# Mutating a nanobody against an Acetobacteraceae mobilization protein

The target was a mobilization protein from Acetobacteraceae, or possibly one domain of it.

Target sequence: MSDTVQHKKSAKILAAEERLEQAKRALRDAKQAESRQQKKIADRQKIILGATLLNLAERDERFSLVIDELLNHLTREQDVRAFRDHGFVTPRPVNDHNSTTAEGLHTGT

Starting nanobody, numbered sequentially along its chain: QLQLVESGGGLVQAGGSMRLSCAASRNISGLEMGWHRQAPGKQRELVAKIIAKFTDYADSVKGRFTISRDNTKNTVYLQMNSLKVEDTAVYYCAAKYLGSTSAYWGQGTQVTVSS

In silico complex, binder last:
């Protein structure tokens, strides 16, 4: 029946369709890789700016005020927990009595 | 270099109140500030901490103690109400810069609660 001929594709058409699908997959993969690289670059920039700000804040009050304001603008609970829920590093052991024979601080929890 | 000096400790009767102060030698904005205590024969424990407007407390002091700060005076406070004998300890002020693994500590102030 002519219906079987109409439903079958030539080997040239099928091969061309496969090459097209391979090219589409390659383009999508290349776009995804570029997007991932651009995200990594942007994330690194955020980290570098944050580290630089924290370093400046240790010696310049203007930047410590900025940190305080930034923290006050946190809205997501998971972001708040990242700062609220941390404990201090445990100091070095000292005598049970206050200060008279004090040694250094102890790190560890 | 950041220096911390605690004051306000002393002797108080159970049920009483006391306010501790921690004066910092530098601006405390953006720092994590806290109070720890160490009772005789016990390990130092966190009592309260403050960072920006966020606070957290040990379960044993919730509802009785309040941490606050005054950035214009570079001072952190611990208001202690409804004091109990088990609150007797040396109280230490601590400060930590964000991203640091170490903290600055004061020399401590003694709080003694008598029954």

Every structure and effect on binding described here came from computation, not experiment.

## CDR1, CDR2 and the target's helices

Step 1 combined A52Y, K53N and F54W in CDR2 with K96V in CDR3, and was predicted to impair binding greatly. The original CDR2 residues had touched target L71, N72, V80 and R84, and binder K96 had met target F88. The variant could not be placed reliably; the larger rings may have crowded the helices.

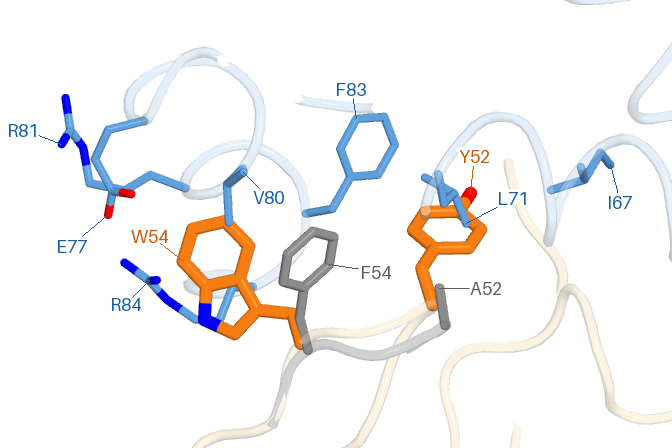
F54W and A52Y overlaid on the earlier pose near target L71, V80 and R84, with old side chains gray, new ones orange and target residues blue. Only one of the repeated predictions is pictured each time, with dashes for its possible hydrogen bonds; the text goes by what most predictions agree on, which may be fewer bonds.

Step 2 made R26N, G30R and G34D in CDR1, plus I51W in CDR2, giving a far poorer predicted binder. Binder G30 had hydrogen-bonded through its backbone to target D68, while binder I51 lay against target L71 and F83. No dependable complex emerged, perhaps because these sites lacked room for large side chains.

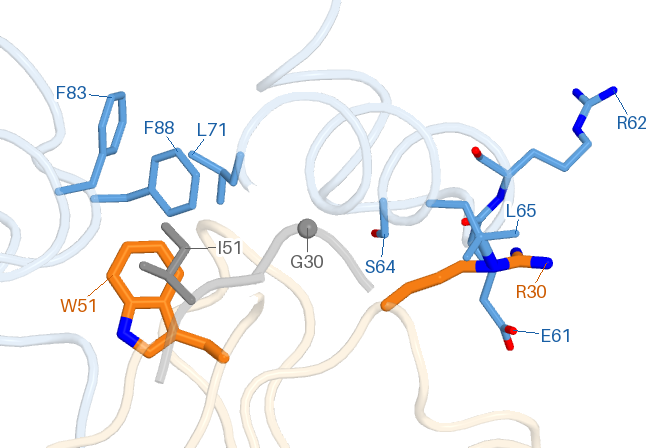
I51W and G30R, with target S64, L65, L71 and F83.

In step 3, G30S and A52I also sharply impaired predicted binding. Binder G30 and A52 had sat against target D68 and L71, respectively, and the new contacts were uncertain. A tight fit could explain this, though neither mutation was tested alone. The starting nanobody remained the best design so far.

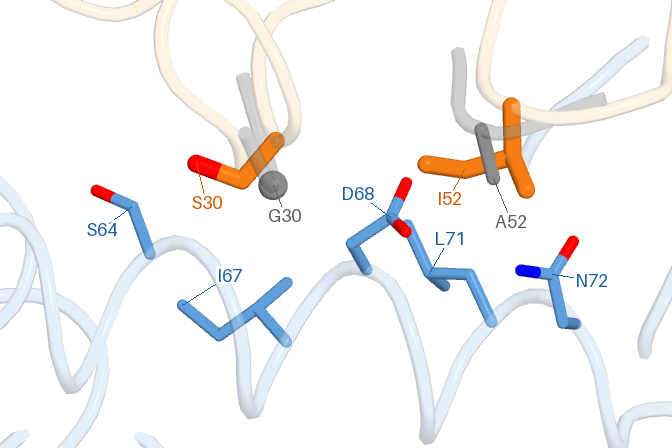
A52I and G30S beside target D68, L71 and N72.

## CDR3 and its surroundings

Step 4, G34L with K96T, left predicted binding about the same and was not kept. Both binder positions lost contact with target F88, and binder T96 met target P91 as the nanobody shifted. Gains elsewhere, including a backbone hydrogen bond from binder T101 to target R92, may have offset the losses.

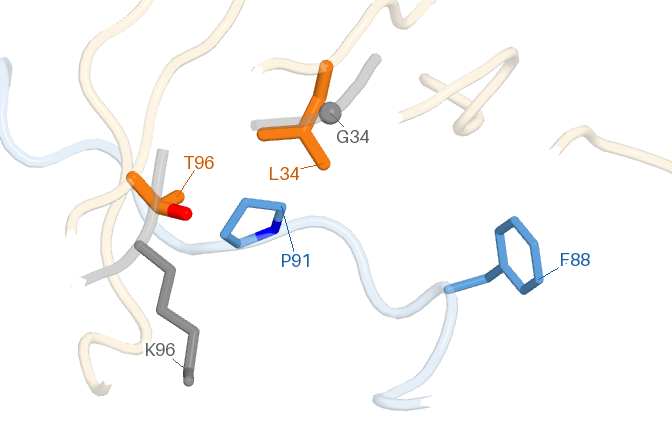
K96T and G34L, with target F88 and P91.

Step 5 introduced Y97F and T101S in CDR3, which were predicted to improve binding and were carried forward. Lacking the hydroxyl, binder F97 rested against target A57 as well as E58, while binder S101 had no lasting contact. The nanobody shifted, and its R26 hydrogen-bonded to target S64 and the backbones of A57 and E58. Part of the benefit may therefore have been indirect.

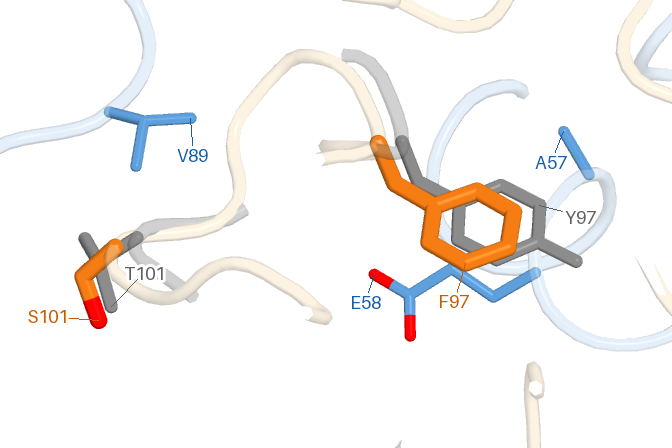
Y97F and T101S near target A57, E58 and V89.

## The target loop around F88

Step 6 paired K49N in CDR2 with K96F and yielded a much poorer predicted binder than the best design so far. Binder K49 had hydrogen-bonded to the target backbone at R84 and H86, which the shorter asparagine may have failed to reach. Without a trustworthy model, the contribution of K96F remained unclear.

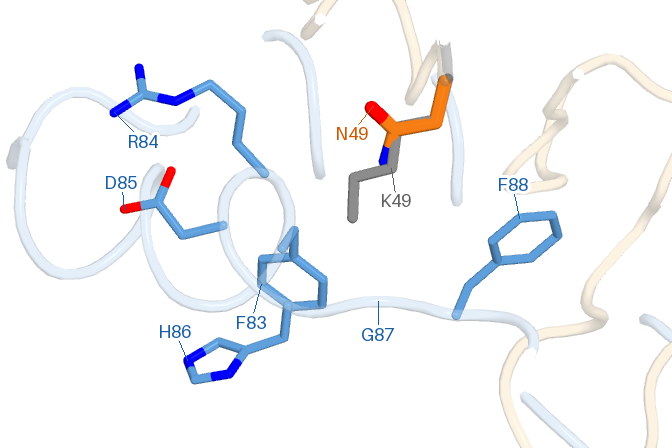
K49N overlaid on the earlier pose, with target R84, H86 and F88.

Step 7, E32Y in CDR1 with A103S in CDR3, produced a better predicted binder, which became the best design so far. Binder E32 had touched only target F88. The tyrosine lay along target F83, H86, G87 and F88 and hydrogen-bonded to the F83 backbone. Since binder S103 merely grazed target F88, the tyrosine's broad ring and polar tip seemed the likelier cause.

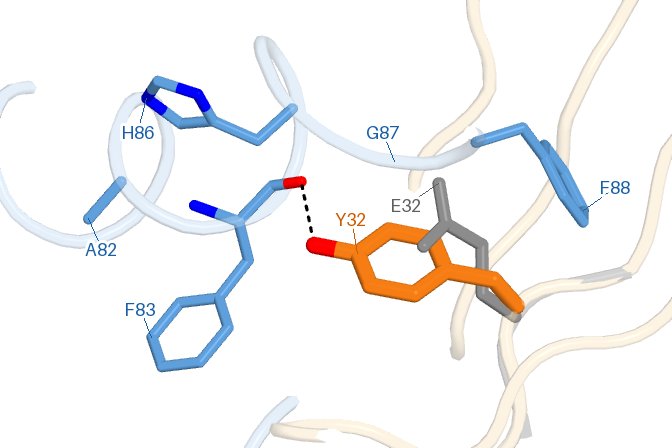
E32Y among target F83, H86, G87 and F88.

## Between the target's helices and loop

Step 8 tried S29T in CDR1 with F54T and was predicted to impair binding. Binder T29 kept serine's contacts, but T54 retained only target R84, losing L71, L74 and V80. Threonine was plausibly too small and polar for that patch. The backbones of binder G30 and K53 also lost their hydrogen bonds to the target.

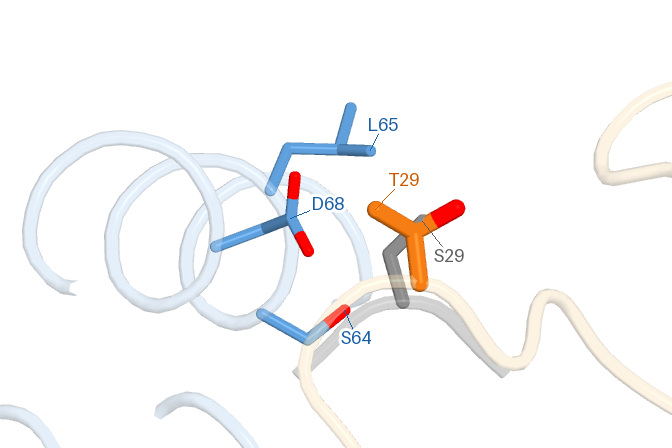
S29T beside target S64, L65 and D68.

Step 9 brought M33I, F54I, K96N and S102T, which together improved predicted binding and were all kept. Binder K96 had leaned on target G87 and F88, whereas the asparagine hydrogen-bonded to the target backbone at G87 and V89, suggesting a good fit for its short amide. Binder I54 lost target L71 and L74 but, unlike threonine, preserved contact with V80. Binder I33 and T102 only brushed the target. No single mutation could be credited.

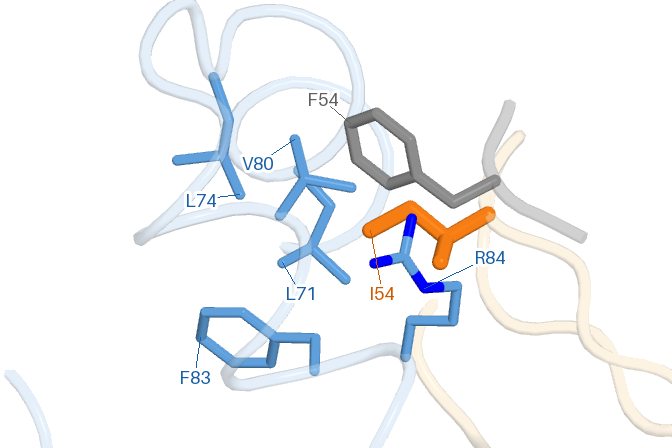
F54I, with target L71, L74, V80 and R84.

With K53P and N96Q, step 10 gave a poorer predicted binder than the new best design so far. Binder P53, which has no backbone NH, lost the hydrogen bond to target N72. Binder Q96 still touched target F88 but no longer bonded to G87 or V89, perhaps because its extra methylene misplaced the amide.

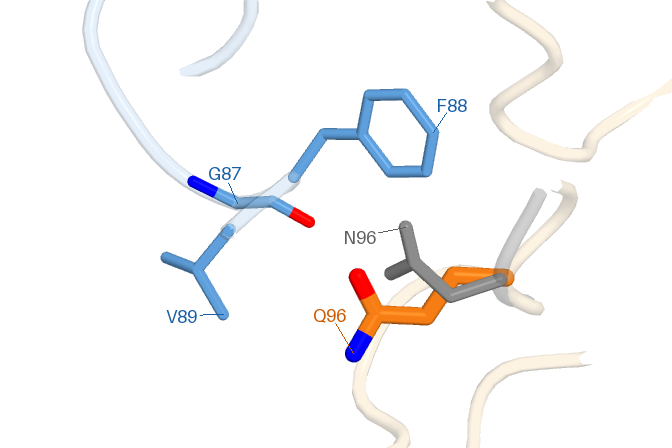
N96Q near target G87, F88 and V89.

Step 11, Y32A with N96G, was predicted to impair binding. Both binder positions lost their hydrogen bonds to the target backbone and kept contact only with target F88, faintly in glycine's case. Trimming these side chains probably left the target loop less well supported.

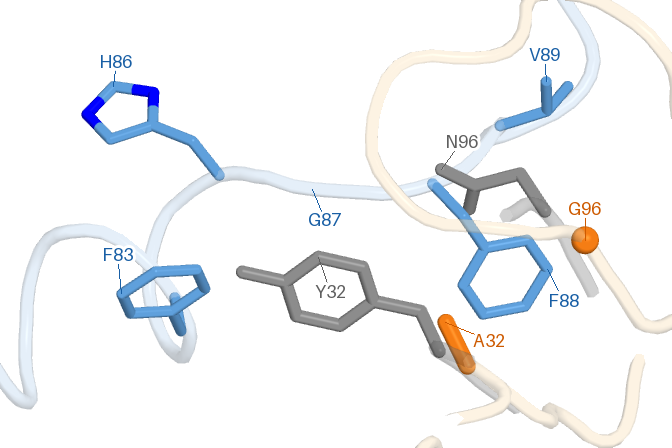
Y32A and N96G, with target F83 and H86 through V89.

Step 12 combined G30V, G34L, I51R and T55V, and the result was a far poorer predicted binder. No reliable arrangement was found. Valine may have crowded the spot where binder G30 bonded to target D68, and arginine may have put charge where binder I51 met the nonpolar target L71. Binder G34 and T55 had made only marginal contacts.

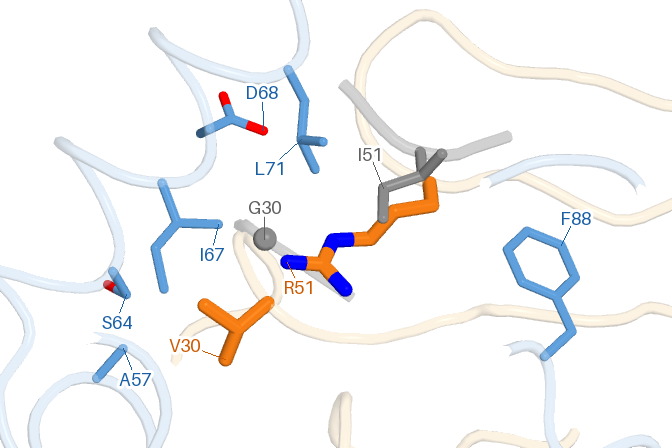
G30V and I51R near target S64, D68, L71 and F88.

## CDR1, from target E58 to F88

In step 13, Y32H and F97K impaired predicted binding. Binder H32 stayed against target G87 and F88 but lost tyrosine's hydrogen bonds to the F83 and H86 backbones. Binder K97 formed a salt bridge with target E58, while binder R26 lost its bond to that residue. The new charge pair apparently could not make up the difference.

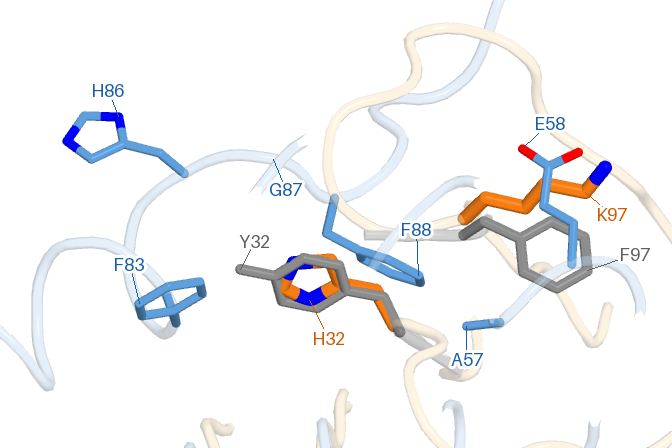
Y32H and F97K, with target E58, F83, H86 and F88.

Step 14 made Y32E and N96G, again giving a poorer predicted binder. Binder E32 hydrogen-bonded to the target backbone at F88 and V89 instead of F83 and H86, and binder G96 lost asparagine's bonds. Because step 11 also contained N96G, neither step isolated the cost of removing tyrosine.

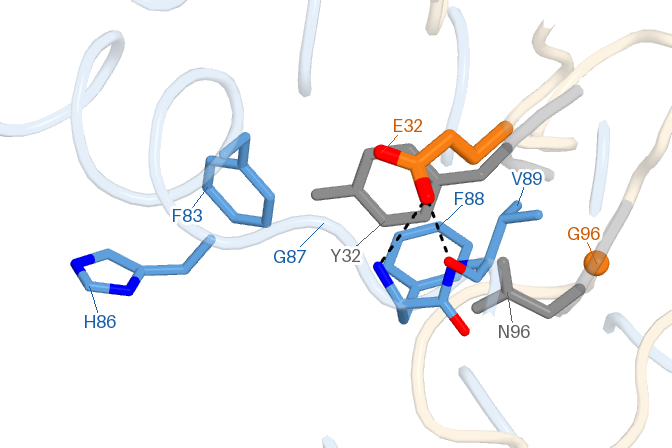
Y32E and N96G beside target F83 and H86 through V89.

Step 15, S29K with S103D, made little difference to predicted binding and was not adopted. Binder K29 traded serine's hydrogen bond to target D68 for a salt bridge with target E61, seemingly an even exchange. Binder D103 touched target V89, as serine had.

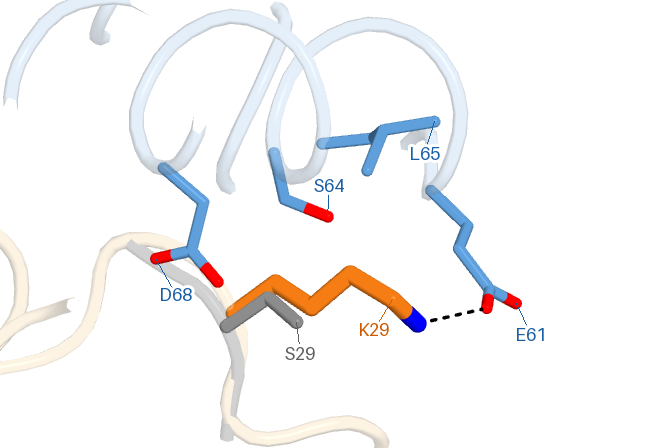
S29K near target E61, S64, L65 and D68.

Step 16 introduced R26I and Y32M and was predicted to impair binding. Binder I26 lost arginine's hydrogen bonds to the target backbone at A57 and E58, and binder M32 touched only target F88. The nanobody shifted and its N96 lost its bonds too, suggesting that these contacts depended on one another.

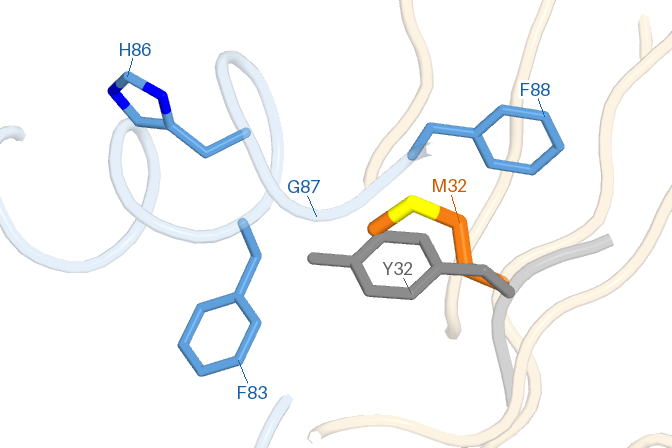
Y32M, with target F83, H86, G87 and F88.

## The whole interface

The best design overall came from step 9 and carried E32Y, M33I, F54I, K96N, Y97F, T101S, S102T and A103S. It was a far better predicted binder than the start, with an interface modelled at moderate confidence.

Final sequence: QLQLVESGGGLVQAGGSMRLSCAASRNISGLYIGWHRQAPGKQRELVAKIIAKITDYADSVKGRFTISRDNTKNTVYLQMNSLKVEDTAVYYCAANFLGSSTSYWGQGTQVTVSS

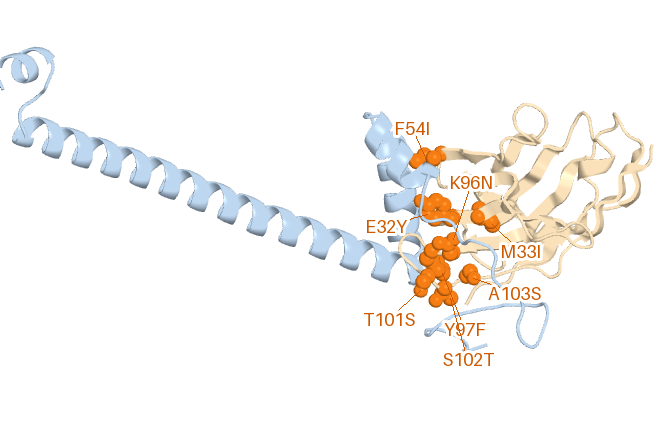
The final complex, with the target pale blue, the binder pale orange and side chains that differ from the start as orange spheres.

The predictions favored a binder that surrounded target F88 and hydrogen-bonded to the nearby backbone. That meant a hydroxyl-bearing ring at binder Y32, a short amide at N96 and a long donor at K49, with framework H36 and W105 resting on the same target loop. Along the target helices, they favored hydrophobic binder residues: I51 against target L71, I54 against target V80, and F97 beside target E58, whose backbone bonded to binder R26.

Because mutations always came in groups, these preferences were inferences. The predictions argued against enlarging binder G30 or A52, putting bulk or charge at I51, making position 54 small and polar, or replacing R26, Y32, K49 or N96. Variants that added salt bridges brought no predicted gain, so close fit and hydrogen bonds to the target backbone appeared to matter more.